Q: The target is a HIT domain-containing protein from Alphaproteobacteria, and its binding site holds just one tyrosine. What can a small binder do with that?

A: Tyrosine offers two things at once: a broad aromatic ring to pack against and a hydroxyl that can hydrogen bond. Greasy and polar neighbors surround it, so a binder has to suit both. Everything said here about structure and binding is computed; nothing has been measured.

Q: These are the two chains, the second being a 75-residue minibinder.
Target: MTKITLNQSLSNNNIDFIDPKLINDCFYVAELELSVVLLMNDCNYPWLILVPRFGQAYDLTDLDYIKQRVLLEEINLCGEFLKENFQVDKLNIASLGNVVKQLHVHVIARSTTDLTFPKPVWGNSTAKPYQANIANKIISDFKEFIKNKIKSNG
Starting binder: MKLTEEEKKEFKKEFKELIKKRFGGNNYSYTVELDGEKVIYTLEVDDDDVDDEETLEEQFEFLLNGFIAELAKKQ

Here is the predicted structure of the unmutated complex.
């Protein structure tokens, strides 16, 4: 039996930038230069979400060119991770925002054998929660992937 | 944020459901206390096979911070 005790005071001195619906639906993965990376809690699809830490951005066009370039690089990084770790016949990359207005970009690994191919993931299935150890493995693999990319660039 | 005792009870109830949805589980215990403008929490994990306790801490803090932010908007 192992006990881990955390005792800290949480004070929201900074603006919390992540919409509660995203928090409720996703696991936290990592922070990149611009974005927080989340994992959608639906084990039917390997599905990452990038949430730029930039005020109250709603659409991609709210970002200046420099931030748009950084976001594109982060999208590519997420796509590379997915291709290395899952069967990927196609990436679906989208920003919708009709429900969660805060800017967020989906990067989804699709395969011809996934639950709903060739239909989009939205509106065609019910989310199936990850087992915690499986989600934690994906998160750990992503952190290691990022660490290795930083080393190879340095 | 100042909450009535009734609001604190509802906060704890709603957060408990969120934690149960995310972690399922049975292999942890936690406390969350509201003390004036601060939220104080303790997380204990009763599992010999916790492979990544840092990740568990990050997930708990992620959920708690989001819940606090939503509550603060209602004030």
């Amino acid at each position: 039996m192992t006990k881990i005790t955390l005792n800290q005071s949480l004070s929201n001195n900074n603006i919390d930038f992540i919409d509660p619906k995203l928090i409720n639906d996703c696991f936290y993965v990592a922070e990149l230069e611009l974005s927080v990376v989340l994992l959608m809690n639906d084990c039917n699809y390997p599905w990452l979400i990038l949430v730029p830490r930039f005020g109250q951005a709603y659409d991609l066009t709210d970002l200046d060119y420099i931030k748009q370039r950084v976001l594109l690089e982060e999208i590519n990084l997420c796509g590379e991770f997915l291709k290395e770790n899952f069967q990927v016949d196609k990436l679906n990359i989208a920003s919708l925002g009709n429900v969660v207005k805060q800017l967020h970009v989906h990067v989804i690994a699709r395969s011809t054998t996934d639950l709903t191919f060739p239909k989009p993931v939205w509106g065609n299935s019910t989310a199936k929660p990850y087992q915690a150890n499986i989600a934690n493995k994906i998160i750990s693999d992503f952190k290691e992937f990022i660490k290795n990319k930083i080393k190879s660039n340095g | 944020m100042k909450l009535t005792e009734e609001e604190k009870k509802e906060f704890k109830k709603e957060f408990k459901e969120l934690i149960k949805k995310r972690f399922g589980g049975n292999n942890y215990s936690y406390t969350v206390e509201l003390d004036g403008e601060k939220v104080i929490y303790t997380l204990e994990v009763d599992d010999d096979d916790v492979d990544d306790e840092e990740t568990l801490e990050e997930q708990f803090e992620f959920l708690l911070n989001g819940f606090i932010a939503e509550l603060a908007k209602k004030q």
Where does the tyrosine sit, and how does the starting binder meet it?

A: It is target Tyr28, on a strand beside Cys26 and Phe27. Another target strand, running from Thr2 to Ser9, has an edge a binder strand could pair with. The starting binder has no trustworthy predicted pose, so its contacts can't be described yet. It serves as the first reference.

Q: Assume tyrosine 41 to asparagine, in the binder's second strand, and aspartate 52 to serine, in a loop, are introduced together. Is binding predicted to drop?

A: Yes, it is predicted to drop, so the reference stays. Neither the old nor the new complex has a reliable pose, so contacts can't explain the result or divide it between the two substitutions.

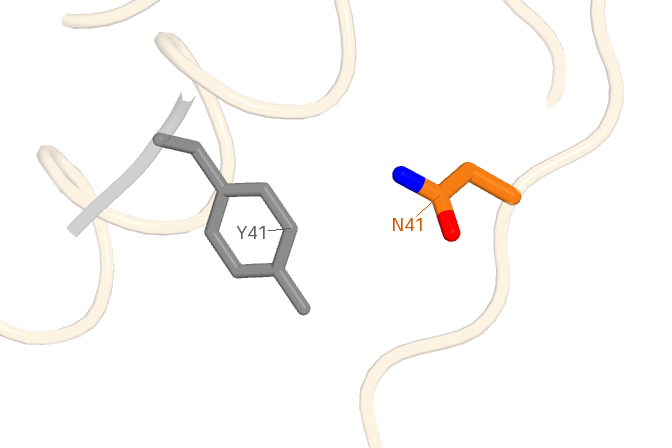
Binder tyrosine 41 to asparagine, old side chain gray and new one orange, with the old binder laid onto the new pose; target residues would be blue, but none is close enough to be drawn. Here and below, any dashes link polar atoms that lie close in one sampled model; the text goes by what most predictions agree on, which may be fewer bonds.

Q: I'm curious whether isoleucine 40 to leucine plus leucine 43 to alanine, both in strand 2, leaves the target bound more firmly than the reference does.

A: No, less firmly, by prediction, and the reference is kept. Alanine 43 gives up much of leucine's greasy bulk, while leucine 40 is a milder swap. Without a dependable pose, though, the cause stays open.

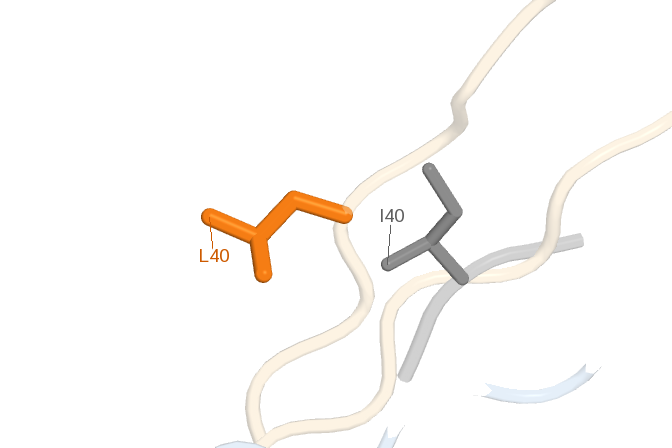
Binder isoleucine 40 to leucine, with the old binder laid onto the new pose and no target residue close enough to be drawn.

Q: May I ask whether the variant with lysine 38 to arginine and glutamate 44 to alanine, again in strand 2, binds more or less avidly than the reference?

A: About equally avidly, the model suggests, so the reference doesn't change. Arginine keeps lysine's positive charge, whereas alanine removes a negative one. Neither complex is placed confidently enough to say what either residue touches.

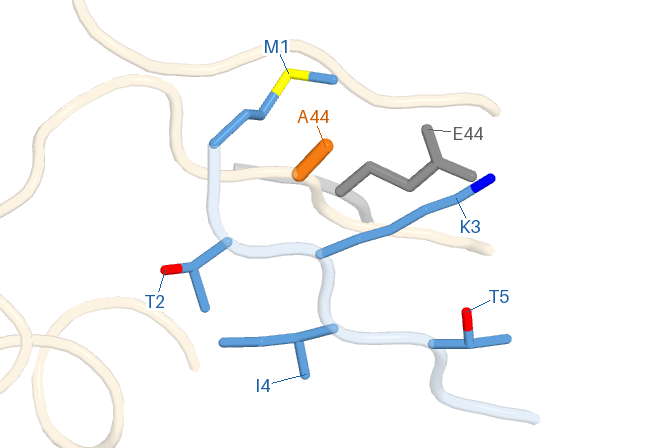
Binder glutamate 44 to alanine, drawn with target Met1, Thr2, Lys3, Ile4 and Thr5.

Q: Assume isoleucine 40 to lysine is introduced alone. Is binding predicted to drop?

A: Yes, a drop is predicted, and the reference holds. A charged chain replaces a greasy one, which may be poorly tolerated here, but with no trusted pose before or after, the contacts can't confirm that.

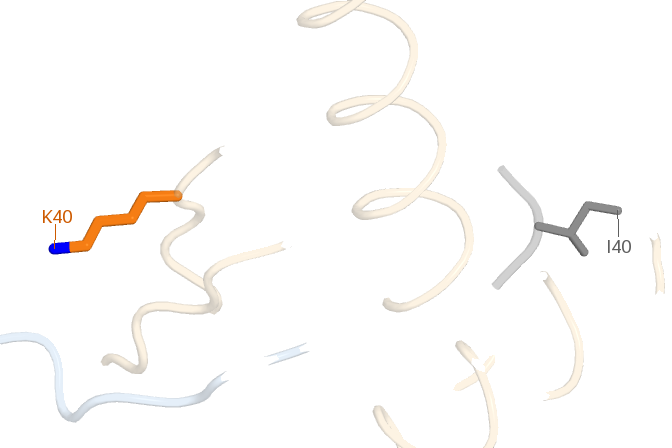
Binder isoleucine 40 to lysine, with the old binder laid onto the new pose and no target residue close enough to be drawn.

Q: I'm curious about helix 2: do glutamate 57 to leucine and glycine 66 to tryptophan together leave the target bound more firmly than the reference does?

A: Yes, more firmly, by prediction, and this pair becomes the reference. Contacts can now be read. Leu57 packs against target Ile4. Trp66 lies against target Pro20 and Ile23, and its side chain hydrogen bonds to the backbone of Ile18. Glycine has no side chain to do any of this, so the large aromatic probably helps, though the step doesn't separate the two substitutions.

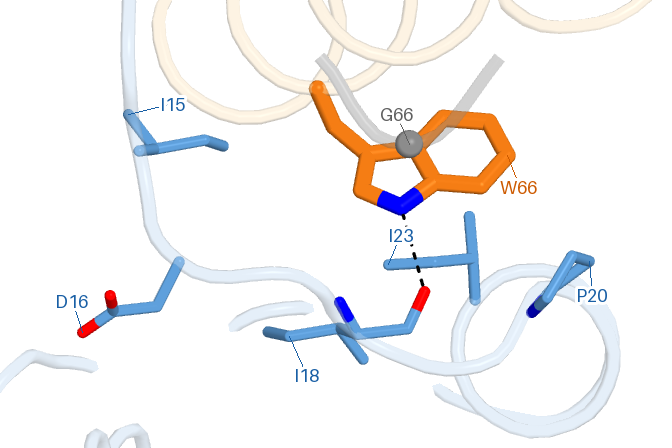
Binder glycine 66 to tryptophan, drawn with target Ile15, Asp16, Ile18, Pro20 and Ile23.

Q: May I ask whether arginine 22 to tyrosine, in helix 1, with leucine 57 to lysine, in helix 2, gives a more or less avid binder than the reference?

A: More avid, it is predicted, and both substitutions carry forward. Arg22 already rests on target Phe27; Tyr22 does too, and its side chain adds a hydrogen bond to the backbone of Tyr28. Lys57 loses leucine's contact with Ile4. Nearby, binder Leu18 now packs on Ile23, and Lys21 bonds to the backbones of Ile23 and Cys26. The gains around helix 1 may outweigh the loss at 57, but the two substitutions aren't tested apart.

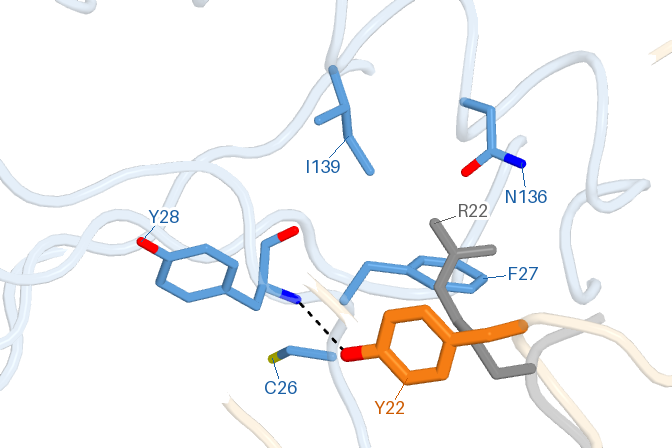
Binder arginine 22 to tyrosine, drawn with target Cys26, Phe27, Tyr28, Asn136 and Ile139.

Q: Assume asparagine 26 to tyrosine is introduced, in a binder loop. Is binding predicted to drop?

A: No, it is predicted to stay about level, so Asn26 remains in the reference. Asn26 has no lasting contact, while Tyr26 packs on target Ala132 and hydrogen bonds to Asn136. Meanwhile Leu18 lets go of Ile23, and Lys21 loses its two backbone bonds as Tyr22 picks up bonds to those same backbones. The new contacts are perhaps offset by this reshuffling.

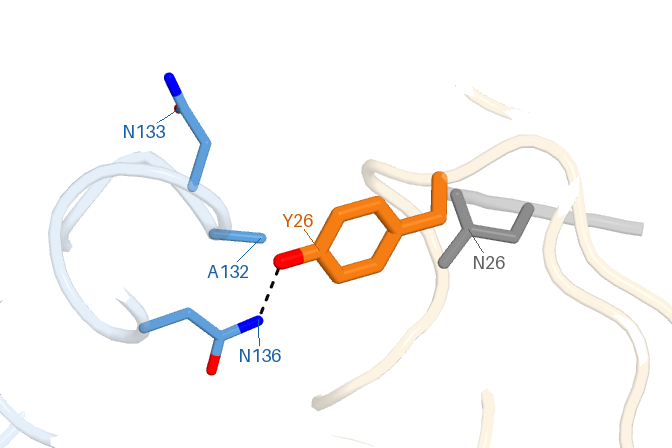
Binder asparagine 26 to tyrosine, drawn with target Ala132, Asn133 and Asn136.

Q: I'm curious whether tyrosine 41 to alanine, in strand 2, leaves the target bound more firmly than the reference does.

A: Yes, far more firmly, by prediction, and Ala41 joins the reference. Tyr41 packs on target Leu6; Ala41 gives that up but pairs with Leu6 backbone to backbone. Shedding the bulky ring probably lets the two strands come together. Elsewhere, binder Leu3 now packs on target Leu10, and Lys21 exchanges its earlier contacts for a hydrogen bond to Asn24.

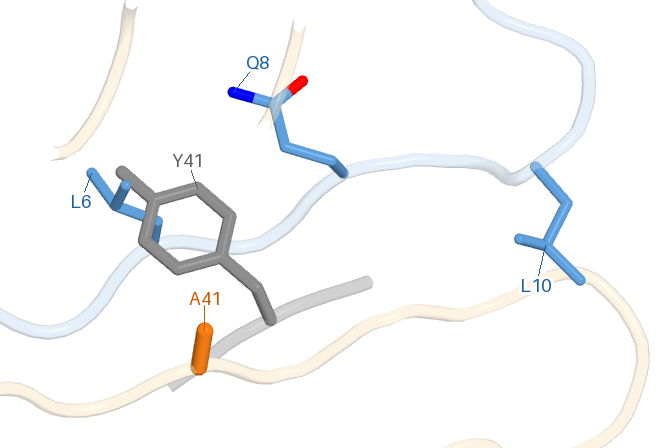
Binder tyrosine 41 to alanine, drawn with target Leu6, Gln8 and Leu10.

Q: May I ask whether leucine 64 to valine with alanine 69 to isoleucine, both in helix 2, binds more or less avidly than the reference?

A: Far less avidly, according to the model, and the reference stands. Leu64 packs on target Leu6 and Gln8, but the shorter valine keeps only Leu6. Ile69 actually gains packing, on Asn13, Ile15 and Phe17, where Ala69 only grazes Asn12 and Ile15. Extra contact at 69 clearly doesn't rescue the pair. Leu3 also loses Leu10, and which substitution does the harm is unresolved.

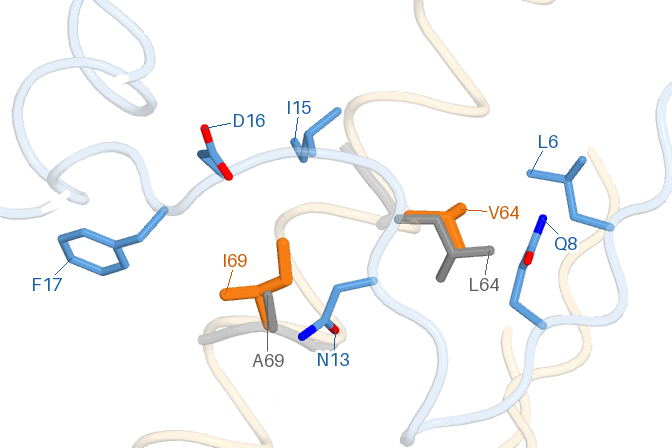
Binder leucine 64 to valine and alanine 69 to isoleucine, drawn with target Leu6, Gln8, Asn13, Ile15, Asp16 and Phe17.

Q: Assume tryptophan 66 to phenylalanine is introduced alone. Is binding predicted to drop?

A: Yes, by a large margin in the prediction, so Trp66 stays. Phe66 still packs on target Pro20 and Ile23, but the hydrogen bond to the backbone of Ile18 is gone. Phenylalanine's side chain can't form one, which is the likeliest reason. Binder Phe62 also loses its packing on Ile15, and Asp51 its bond to Ser140.

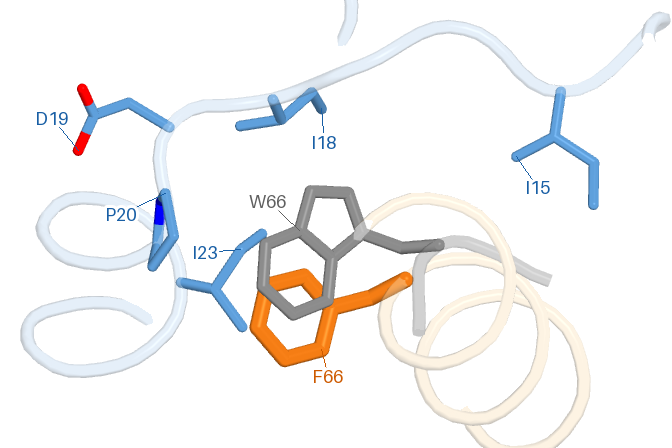
Binder tryptophan 66 to phenylalanine, drawn with target Ile15, Ile18, Asp19, Pro20 and Ile23.

Q: I'm curious whether valine 39 to isoleucine, in strand 2, and glutamate 54 to proline, near the start of helix 2, leave the target bound more firmly than the reference does.

A: No, less firmly, by prediction, and the reference is unchanged. Ile39 keeps the backbone pairing with target Gln8 and the packing on Leu10, but no longer packs on Gln8. Position 54 has no lasting contact either way. Nearby, Val50 loses Thr2 and Leu56 loses Ile4. The contacts don't show which substitution is to blame.

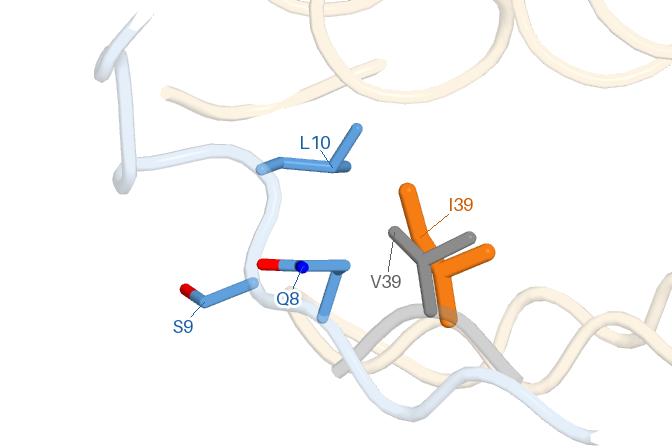
Binder valine 39 to isoleucine, drawn with target Gln8, Ser9 and Leu10.

Q: May I ask whether phenylalanine 62 to asparagine, in helix 2, binds more or less avidly than the reference?

A: Far less avidly, the model predicts, and Phe62 is retained. Its ring packs on target Ile15, Ile18, Ile23 and Tyr28. Asn62 keeps only Tyr28, though it adds a hydrogen bond there. A small polar side chain is probably a poor replacement for a ring among three isoleucines.

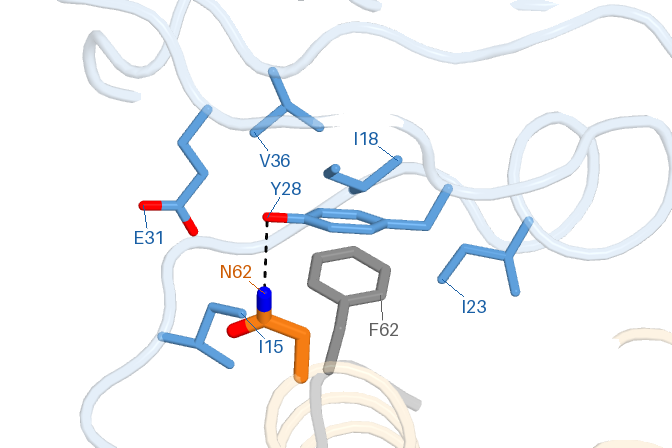
Binder phenylalanine 62 to asparagine, drawn with target Ile15, Ile18, Ile23, Tyr28, Glu31 and Val36.

Q: Assume tyrosine 22 to leucine and glutamate 58 to leucine are introduced, one in each helix. Is binding predicted to drop?

A: No, it is predicted to stay about level, and the reference is kept. Leu22 packs only on target Phe27, losing tyrosine's backbone hydrogen bonds and its packing on Cys26 and Tyr28. Leu58 gives up a salt bridge with Lys143. New contacts from binder Asp49 and Asp51 to Asn133 and Asn136 may compensate.

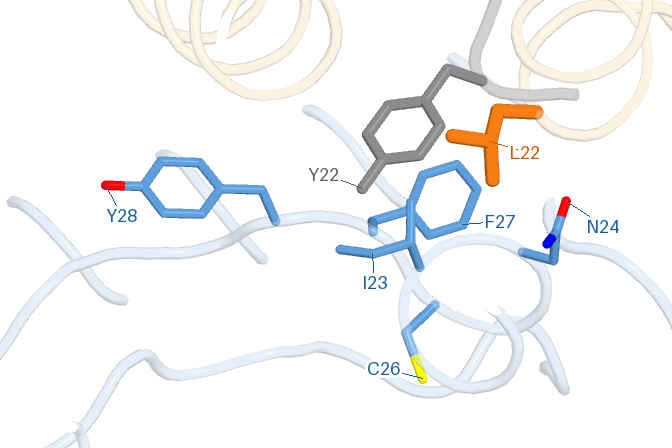
Binder tyrosine 22 to leucine, drawn with target Ile23, Asn24, Cys26, Phe27 and Tyr28.

Q: I'm curious whether alanine 41 to serine, in strand 2, with glutamate 58 to tryptophan, in helix 2, leaves the target bound more firmly than the reference does.

A: No, far less firmly, by prediction, so neither is adopted. The reference has Ala41 pairing with the backbone of target Leu6 and Glu58 in a salt bridge with Lys143. The variant has no reliable pose, so the fate of those contacts is unknown. Tryptophan is bulky and uncharged, a plausible problem, but serine could share the blame.

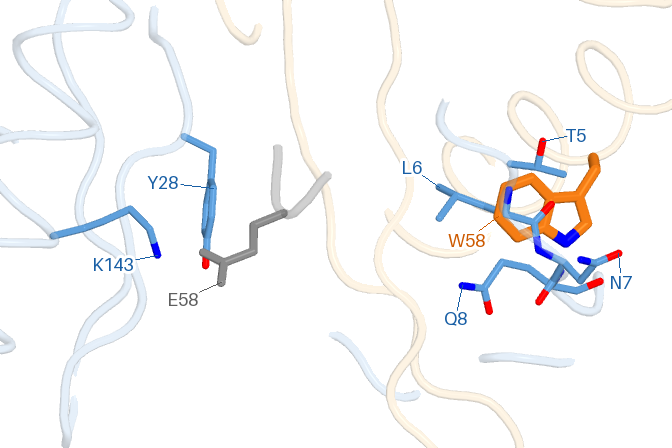
Binder glutamate 58 to tryptophan, with the variant laid onto the earlier design's pose, drawn with target Thr5, Leu6, Asn7, Gln8, Tyr28 and Lys143.

Q: May I ask whether aspartate 49 to glutamine, in a loop, with tryptophan 66 to tyrosine, in helix 2, binds more or less avidly than the reference?

A: Less avidly, it is predicted, and the reference holds. Tyr66 still packs on target Pro20 and Ile23 but, like phenylalanine there, lacks the hydrogen bond to the backbone of Ile18. That loss probably matters. Gln49 drops only a glancing touch on Asn136, though its share isn't isolated.

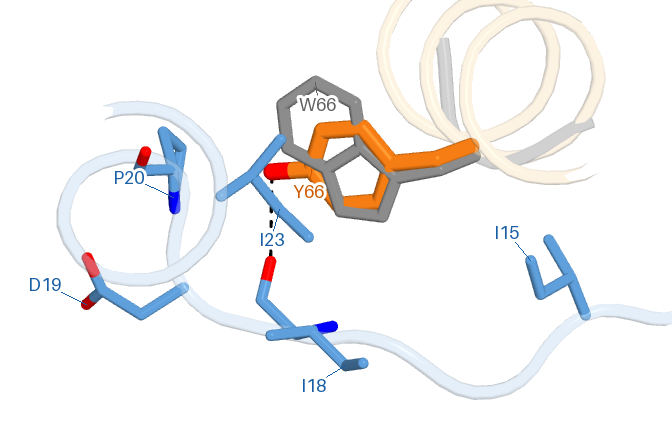
Binder tryptophan 66 to tyrosine, drawn with target Ile15, Ile18, Asp19, Pro20 and Ile23.

Q: Assume aspartate 51 to valine, in a loop, and threonine 55 to valine, early in helix 2, are introduced. Is binding predicted to drop?

A: No, it is predicted to rise, and both valines enter the reference. Asp51 hydrogen bonds to target Ser140; Val51 instead packs on Lys137, while its backbone bonds to Asn136. Val55 keeps threonine's packing on Ile139 and Lys143 and adds Asn136 and Ser140. Binder Asp52 takes over the bond to Ser140. Greasier side chains probably suit this patch, though the two valines aren't separated.

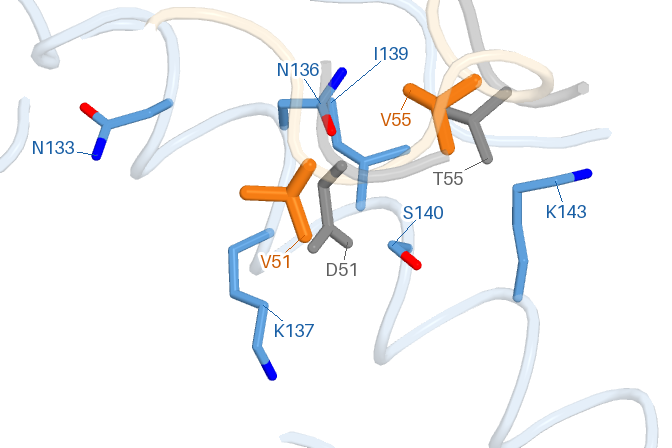
Binder aspartate 51 to valine and threonine 55 to valine, drawn with target Asn133, Asn136, Lys137, Ile139, Ser140 and Lys143.

Q: I'm curious whether leucine 71 to methionine and lysine 73 to arginine, near the end of helix 2, leave the target bound more firmly than the reference does.

A: No, about as firmly, by prediction, so the reference stays. Position 71 has no lasting contact with either residue, and position 73 packs on target Phe17 with either. One hydrogen bond, from binder Glu37 to the backbone of Ser11, disappears without a visible cost.

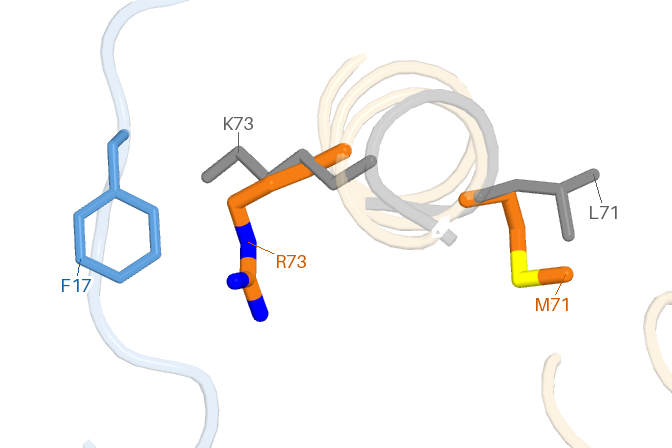
Binder lysine 73 to arginine and leucine 71 to methionine, drawn with target Phe17.

Q: May I ask whether lysine 73 to arginine alone binds more or less avidly than the reference?

A: Equally avidly, or nearly so, in the prediction, and Lys73 remains. Both side chains are long and positively charged, and both pack on target Phe17, which plausibly makes them interchangeable.

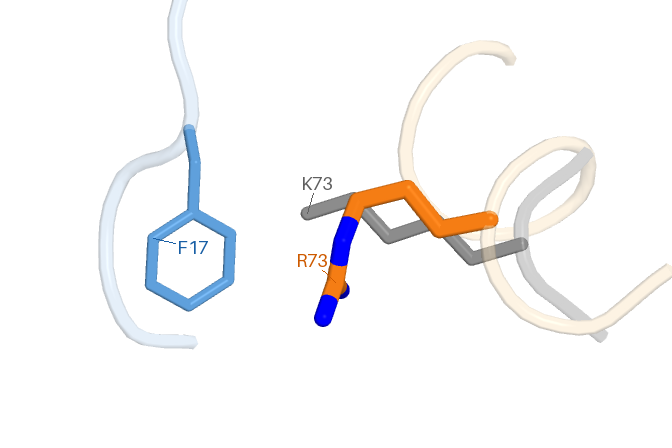
Binder lysine 73 to arginine, drawn with target Phe17.

Q: Which design is the overall best, then?

A: The reference set at the valine step, with Tyr22, Ala41, Val51, Val55, Lys57 and Trp66 in place of the starting residues. It is predicted to bind far better than the starting binder, through a confidently modelled interface.
Final binder: MKLTEEEKKEFKKEFKELIKKYFGGNNYSYTVELDGEKVIATLEVDDDDVVDEEVLKEQFEFLLNWFIAELAKKQ

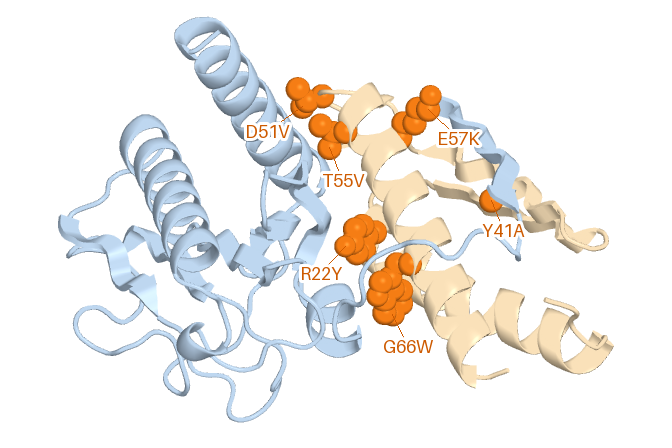
The whole final complex, with the target pale blue, the binder pale orange, and the side chains that differ from the start shown as orange spheres.

Q: What does this target want from a binder?

A: The predictions favor three joined regions. On helix 2, position 66 wants tryptophan, which covers target Pro20 and Ile23 while bonding to the backbone of Ile18; phenylalanine and tyrosine keep the packing but lose the bond. Position 62 wants a large greasy ring among Ile15, Ile18, Ile23 and Tyr28, and asparagine fails there. Leucine looks preferable to valine at 64, though that evidence comes from a paired step.

Strand 2 should pair with the target's Thr2 to Ser9 edge. Alanine at 41 is strongly favored over tyrosine, while asparagine and serine appear only in weaker pairs. Lysine at 40 is best avoided.

Where helix 2 begins, valines at 51 and 55 suit the patch around Asn136, Ile139 and Lys143, but they are credited only as a pair. Glu58 makes a salt bridge with Lys143, yet leucine in its place, alongside another substitution, costs nothing visible; tryptophan there is risky. Tyr22 makes good contacts but isn't shown to be essential, and position 73 accepts lysine or arginine.

Above all, the predictions warn against counting contacts alone: added packing at 69 and 26 brings no predicted gain.